The antibody fragment studied here covers a largely helical surface of CutA1, a divalent ion tolerance protein. Two helices and their adjoining loops present acidic and basic side chains around a small nonpolar patch.

The target sequence is: MAGEFSVAFVTVPSMHSAKDIARGLVEGRLAACVNIIPNLRSIYIWQGEIQEDAELLLLIKTRTSRVPDMTEYVKEKHPFDLCEVIATPIESGNAPYLNWIGESVPALNPNKNMKNIENQSDSYNGQNAEIDN

The starting variable domains are: VH: EVQLQESGPSLVKPSQTLSLTCSVTGDSITSDDWSWIRKFPGNKLEYMGYISSYGYTYYHPSLKSRISITRDTSKNQYYLQLNSVTTEDTATYYCARLDENYWGQGTSVTVSS VL: DIVLTQSPATLSVTPGDSVSLSCRASQSVYIFLHWYQQKSHESPRLLIKYADTRLSGIPSRFSGSGSGTDFTLSINSVETEDFGMYFCQQAFKNGRTFGGGTKLEIK

Residues are numbered sequentially along each chain shown. All structures and binding outcomes here come from computation rather than measurement.

In the starting model, the heavy chain meets target His16, Lys19 and Asp20, while the light chain spans target Glu27 to Leu30 and Asp69 to Lys77. Each trial mutates the best design so far, called the incumbent.

The first trial combines heavy-chain Ser52 to Asp with light-chain Tyr30 to Thr, and the variant is predicted to be a far worse binder than the incumbent. The serine, in CDR-H2, only grazes target His16, while the tyrosine, in CDR-L1, rests against target Asp69 and Glu72. Threonine may be too short to replace that ring, or the new charge may be unwelcome, but the variant has no reliable bound model to inspect. The starting design stays.

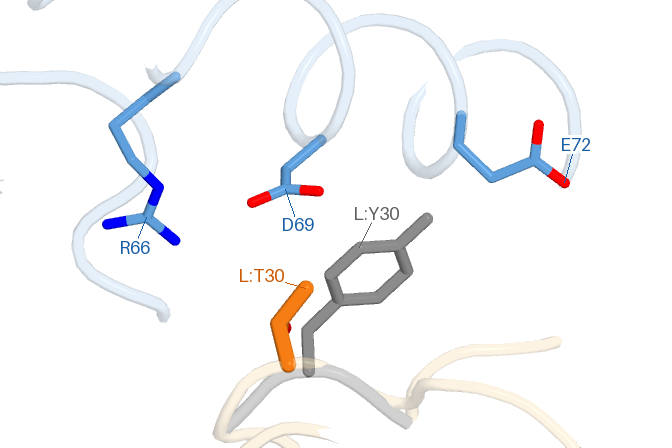
Light-chain Tyr30 to Thr, with the old side chain gray, the new one orange, and target Arg66, Asp69 and Glu72 blue. Here and below, any dashes link polar atoms that lie close in one sampled model; the discussion ignores those that don't recur across predictions.

Next, heavy-chain Tyr54 to Asp with light-chain Tyr30 to Lys is set against the incumbent, and its computed binding is far inferior. Heavy-chain Tyr54, in CDR-H2, lies against target His16 and Lys19 and hydrogen bonds to the latter, so each chain gives up a contacting ring. Both new charges look complementary to nearby target residues, yet the variant cannot be placed with confidence. The pair is dropped, with neither mutation singled out.

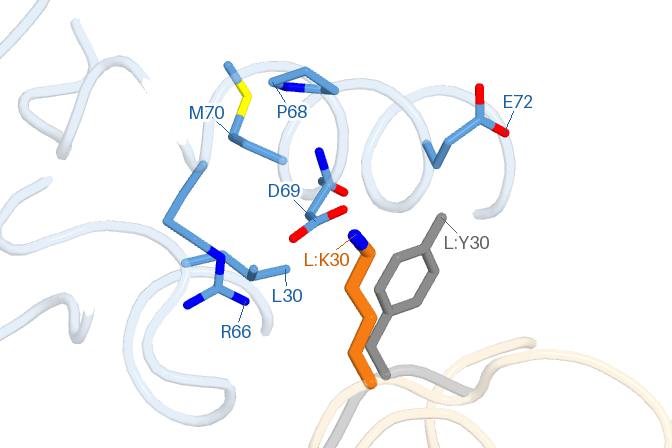
Light-chain Tyr30 to Lys, laid onto the earlier design's pose near target Arg66, Asp69 and Glu72.

Consider heavy-chain Asp32 to Gly with light-chain Ala91 to Ser. Together they help predicted binding. Heavy-chain position 32, in CDR-H1, has no lasting target contact before or after. In CDR-L3, the alanine only brushes target Lys77, whereas the serine forms a backbone hydrogen bond to it. The binder also shifts: light-chain Phe92 meets target Glu72, and light-chain Lys93 forms a salt bridge with target Glu76. These gains may outweigh a new approach of like charges, heavy-chain Asp33 and target Asp20. Both mutations are carried forward.

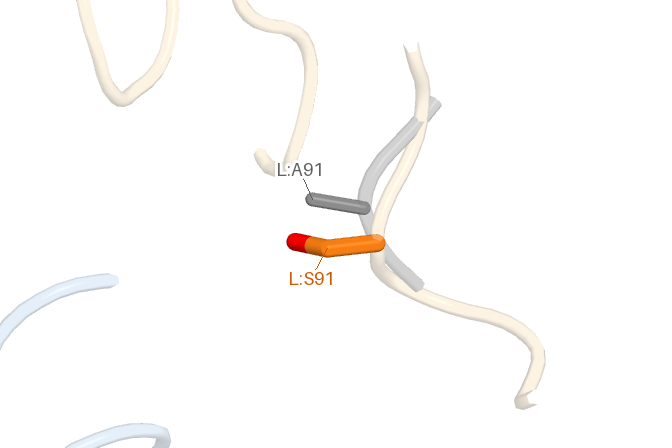
Light-chain Ala91 to Ser, with no target residue near enough to draw.

With light-chain Ile31 to Pro and light-chain Lys49 to Tyr, the variant is expected to bind much more poorly than the incumbent. The isoleucine sits against target Gly28 and Arg29, while the lysine is a framework residue without a stable target contact. Proline restricts the backbone and could distort CDR-L1, although no dependable complex emerges to test that idea or clear the framework change. Neither is kept.

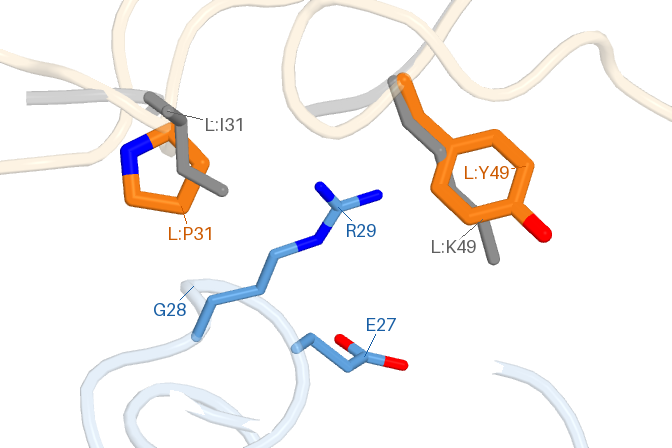
Light-chain Ile31 to Pro and Lys49 to Tyr, overlaid on the earlier pose beside target Glu27, Gly28 and Arg29.

When light-chain Tyr30 to Arg with light-chain Tyr50 to His is compared with the incumbent, its modelled binding proves far weaker. In the incumbent, light-chain Tyr30 hydrogen bonds to target Asp69 and Glu72. Light-chain Tyr50, in CDR-L2, hydrogen bonds to target Glu27 and covers both it and Gly28. The shorter histidine may fail to do both jobs, but the variant's placement is too uncertain to say. The incumbent stands.

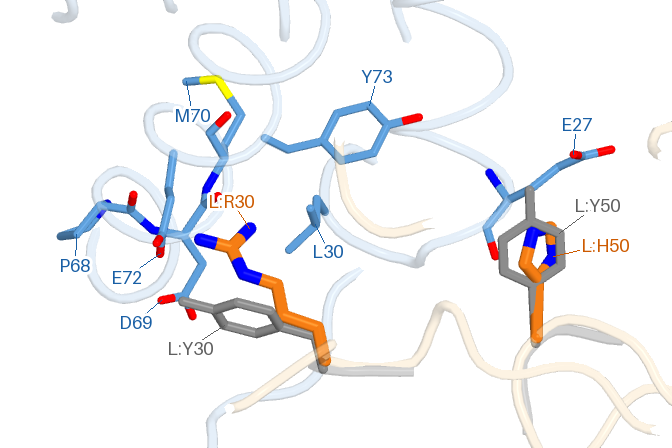
Light-chain Tyr30 to Arg and Tyr50 to His, superimposed on the earlier pose with target Glu27, Asp69, Glu72 and Tyr73.

Now take heavy-chain Asp33 to His alone. It badly hurts predicted binding. This CDR-H1 aspartate lies near target Asp20, so removing its charge might seem to relieve repulsion. Instead, no convincing bound arrangement is found, a result the contacts do not explain. The aspartate stays.

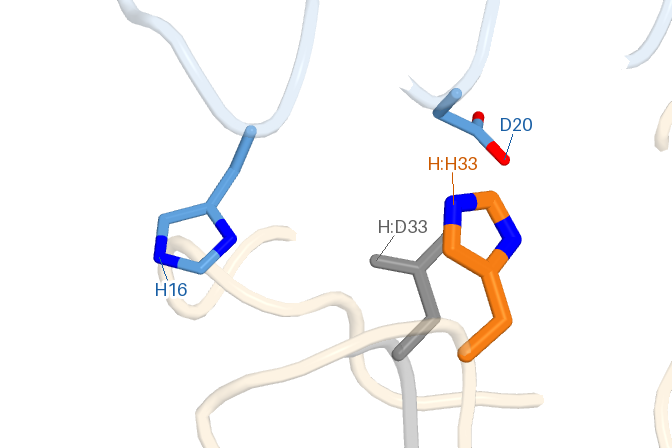
Heavy-chain Asp33 to His beside target His16 and Asp20.

The heavy-chain Tyr56 to Arg variant is predicted to be a better binder than the incumbent. By this stage the CDR-H2 tyrosine has no persistent target contact, whereas arginine hydrogen bonds to the backbone of target Pro79. A long, flexible hydrogen bond donor plausibly suits an exposed loop carbonyl. As the binder moves, light-chain Asn94 gains packing and a hydrogen bond with target Glu76, and heavy-chain Tyr54 leaves target His16. The arginine is kept, though part of its benefit may be indirect.

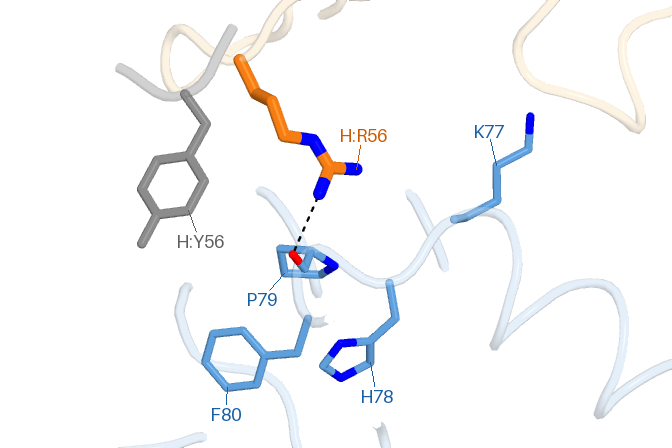
Heavy-chain Tyr56 to Arg with target Lys77, His78, Pro79 and Phe80.

Heavy-chain Ser53 to Gly with heavy-chain Tyr54 to Asp is set against this incumbent, and its computed binding is superior. Beforehand, the serine touches target His16 and the tyrosine leans on target Pro79. Afterward, glycine scarcely reaches His16 and aspartate takes over that contact. The pose adjusts, bringing light-chain Tyr30 against target Glu72, while heavy-chain Arg56 loses its bond to target Pro79 and light-chain Asn94 its packing with target Glu76. Smaller side chains may let CDR-H2 settle more comfortably. Both mutations are adopted. The same aspartate belonged to a losing pair earlier, so a rejected pair need not condemn each member.

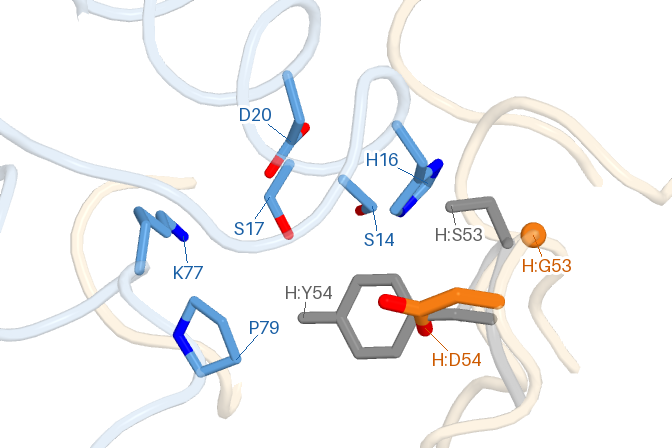
Heavy-chain Tyr54 to Asp and Ser53 to Gly near target Ser14, His16, Asp20 and Pro79.

Turn to light-chain Tyr30 to Phe with light-chain Tyr50 to Gly. The pair sharply weakens modelled binding. Phenylalanine still lies against target Asp69 and Glu72 but lacks the hydroxyl that bonded to them. Glycine gives up the other tyrosine's contacts with target Glu27, Gly28 and Arg29, and light-chain Asn94 loses a hydrogen bond to target Lys77. Removing a whole ring seems the likelier cause, although this trial does not isolate it. Both tyrosines remain.

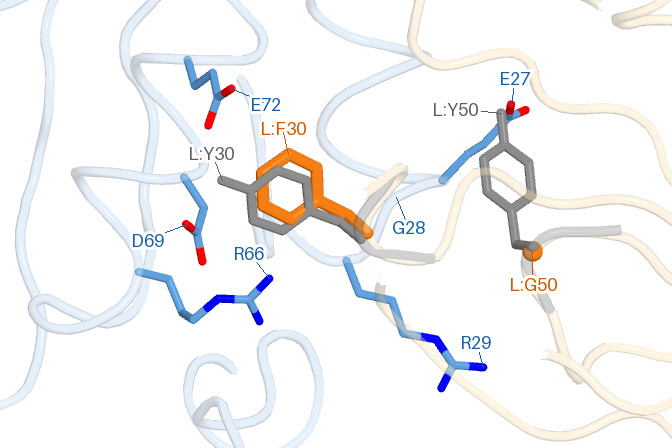
Light-chain Tyr30 to Phe and Tyr50 to Gly with target Glu27, Gly28, Arg29, Asp69 and Glu72.

Light-chain Phe32 to Tyr with light-chain Asn94 to Lys gives a variant expected to bind better than the incumbent. The CDR-L1 ring keeps its place against target Gly28, Leu30 and Tyr73, and now also touches target Gly24 and hydrogen bonds to its backbone. In CDR-L3, asparagine's hydrogen bonds with target Glu76 and Lys77 give way to a lysine that lies along Lys77 and bonds to the backbone of target His78. Further backbone hydrogen bonds join heavy-chain Asp99 to target Arg23 and light-chain Lys93 to target Lys77. Extra reach toward the target's backbone may help at either mutated site, and both mutations join the incumbent.

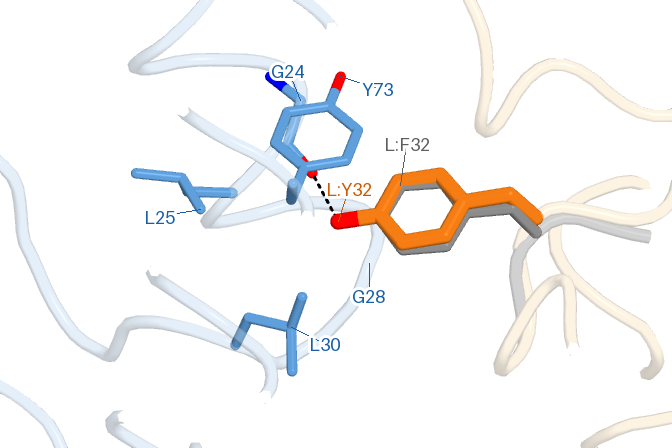
Light-chain Phe32 to Tyr among target Gly24, Leu25, Gly28, Leu30 and Tyr73.

Light-chain Thr53 to Val is compared with the incumbent, and their predicted binding is about the same. The CDR-L2 threonine makes no consistent contact, and the similarly sized valine merely skims target Arg29. Light-chain Tyr50 gains a backbone hydrogen bond to that arginine without evident benefit. The position appears peripheral, and threonine is retained.

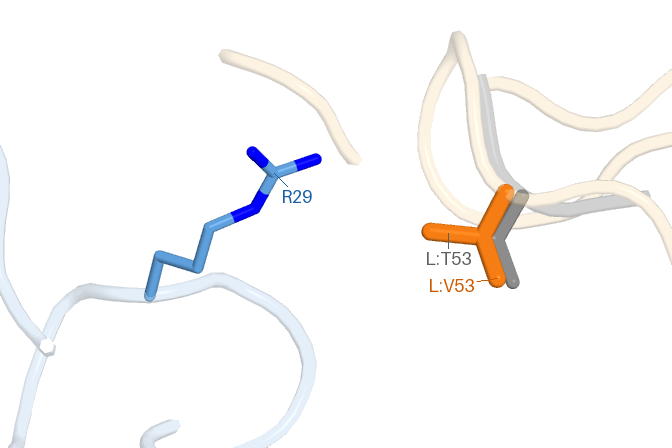
Light-chain Thr53 to Val next to target Arg29.

Consider light-chain Tyr32 to Glu with light-chain Tyr50 to Leu. They greatly harm computed binding. Glutamate puts a charge where a ring covered target Gly28, Leu30 and Tyr73, and leucine cannot reproduce tyrosine's side-chain hydrogen bond to target Glu27. Either could be costly, but without a trustworthy pose these remain inferences. Both are discarded.

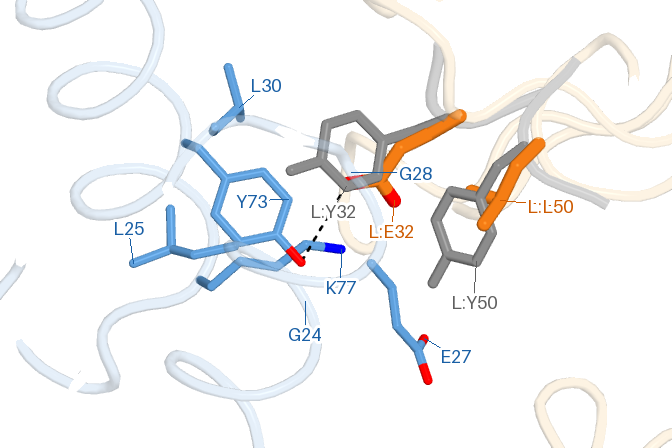
Light-chain Tyr32 to Glu and Tyr50 to Leu, placed on the earlier pose near target Gly24, Glu27, Gly28, Leu30 and Tyr73.

The variant with light-chain Tyr30 to His and light-chain Ile31 to Leu is predicted to be about as good a binder as the incumbent. Histidine preserves packing with target Asp69 and a hydrogen bond to target Glu72. Leucine stays against target Arg29 and trades target Gly28 for Leu108. Light-chain Tyr50 gains a backbone hydrogen bond to target Arg29, while light-chain Phe92 slips off target Glu76. Gains and losses seem to cancel, and the incumbent is unchanged.

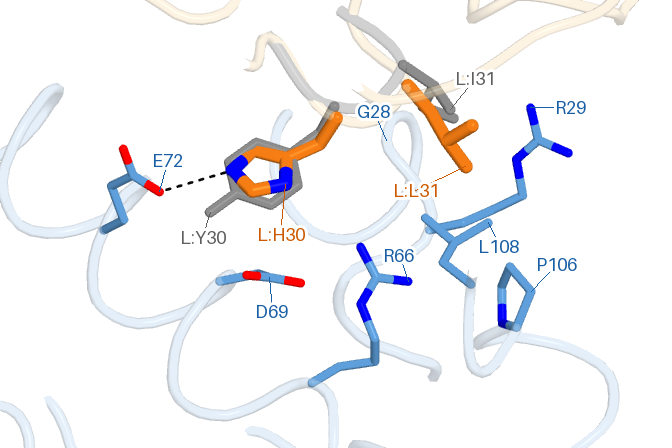
Light-chain Tyr30 to His and Ile31 to Leu with target Gly28, Arg29, Asp69, Glu72 and Leu108.

Light-chain Tyr30 to Leu alone is set against the incumbent, and its modelled binding is roughly equal. The hydrogen bonds to target Asp69 and Glu72 disappear, and in a shifted pose leucine nestles against target Leu30 and Asp69. Nonpolar packing apparently compensates, suggesting that neither ring nor hydroxyl is essential here. The mutation is not adopted.

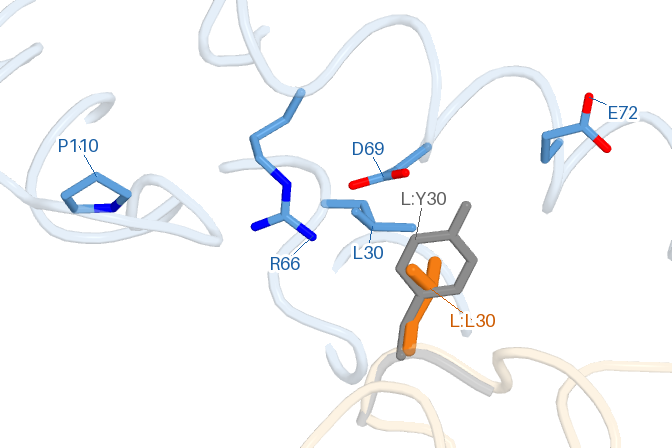
Light-chain Tyr30 to Leu beside target Leu30, Arg66, Asp69 and Glu72.

The best design overall is: VH: EVQLQESGPSLVKPSQTLSLTCSVTGDSITSGDWSWIRKFPGNKLEYMGYISGDGRTYYHPSLKSRISITRDTSKNQYYLQLNSVTTEDTATYYCARLDENYWGQGTSVTVSS VL: DIVLTQSPATLSVTPGDSVSLSCRASQSVYIYLHWYQQKSHESPRLLIKYADTRLSGIPSRFSGSGSGTDFTLSINSVETEDFGMYFCQQSFKKGRTFGGGTKLEIK

It carries heavy-chain Asp32 to Gly, Ser53 to Gly, Tyr54 to Asp and Tyr56 to Arg, together with light-chain Phe32 to Tyr, Ala91 to Ser and Asn94 to Lys. Its predicted binding is far better than the starting design's, and its interface is modelled with confidence.

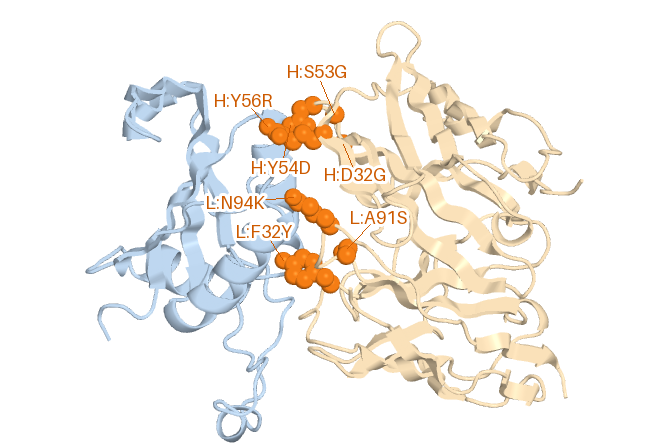
The whole final complex, with the target pale blue, the binder pale orange and side chains that differ from the start as orange spheres.

Against this surface, the predictions favor tyrosines at light-chain positions 32 and 50. Their rings cover the area around target Gly28, where glycine leaves room for close packing, and they hydrogen bond to the target's Gly24 backbone and Glu27, respectively. Along target Glu72 to His78, the favored light-chain loop combines a small Ser91, an aromatic Phe92, Lys93 paired with target Glu76, and Lys94 reaching the target's backbone. Light-chain position 30 accepts tyrosine or leucine, or histidine alongside leucine at 31.

On the heavy chain, the predictions favor glycine at 32, compact Gly53 and Asp54 near target His16, and a long Arg56 beside target Pro79. In the final model, heavy-chain Asp54 hydrogen bonds to target Ser14, and heavy-chain Asp99 and Glu100, never varied, form salt bridges with target Arg23.

The predictions discourage replacing light-chain Tyr50, or introducing light-chain Pro31 or Glu32, although each was tested only in a pair. They also caution against designing by charge alone. Both pairs that place a positive residue at light-chain position 30, facing target acids, fare far worse. So does histidine in place of heavy-chain Asp33, an aspartate that sits near target Asp20 yet hydrogen bonds to target His16 in the final model.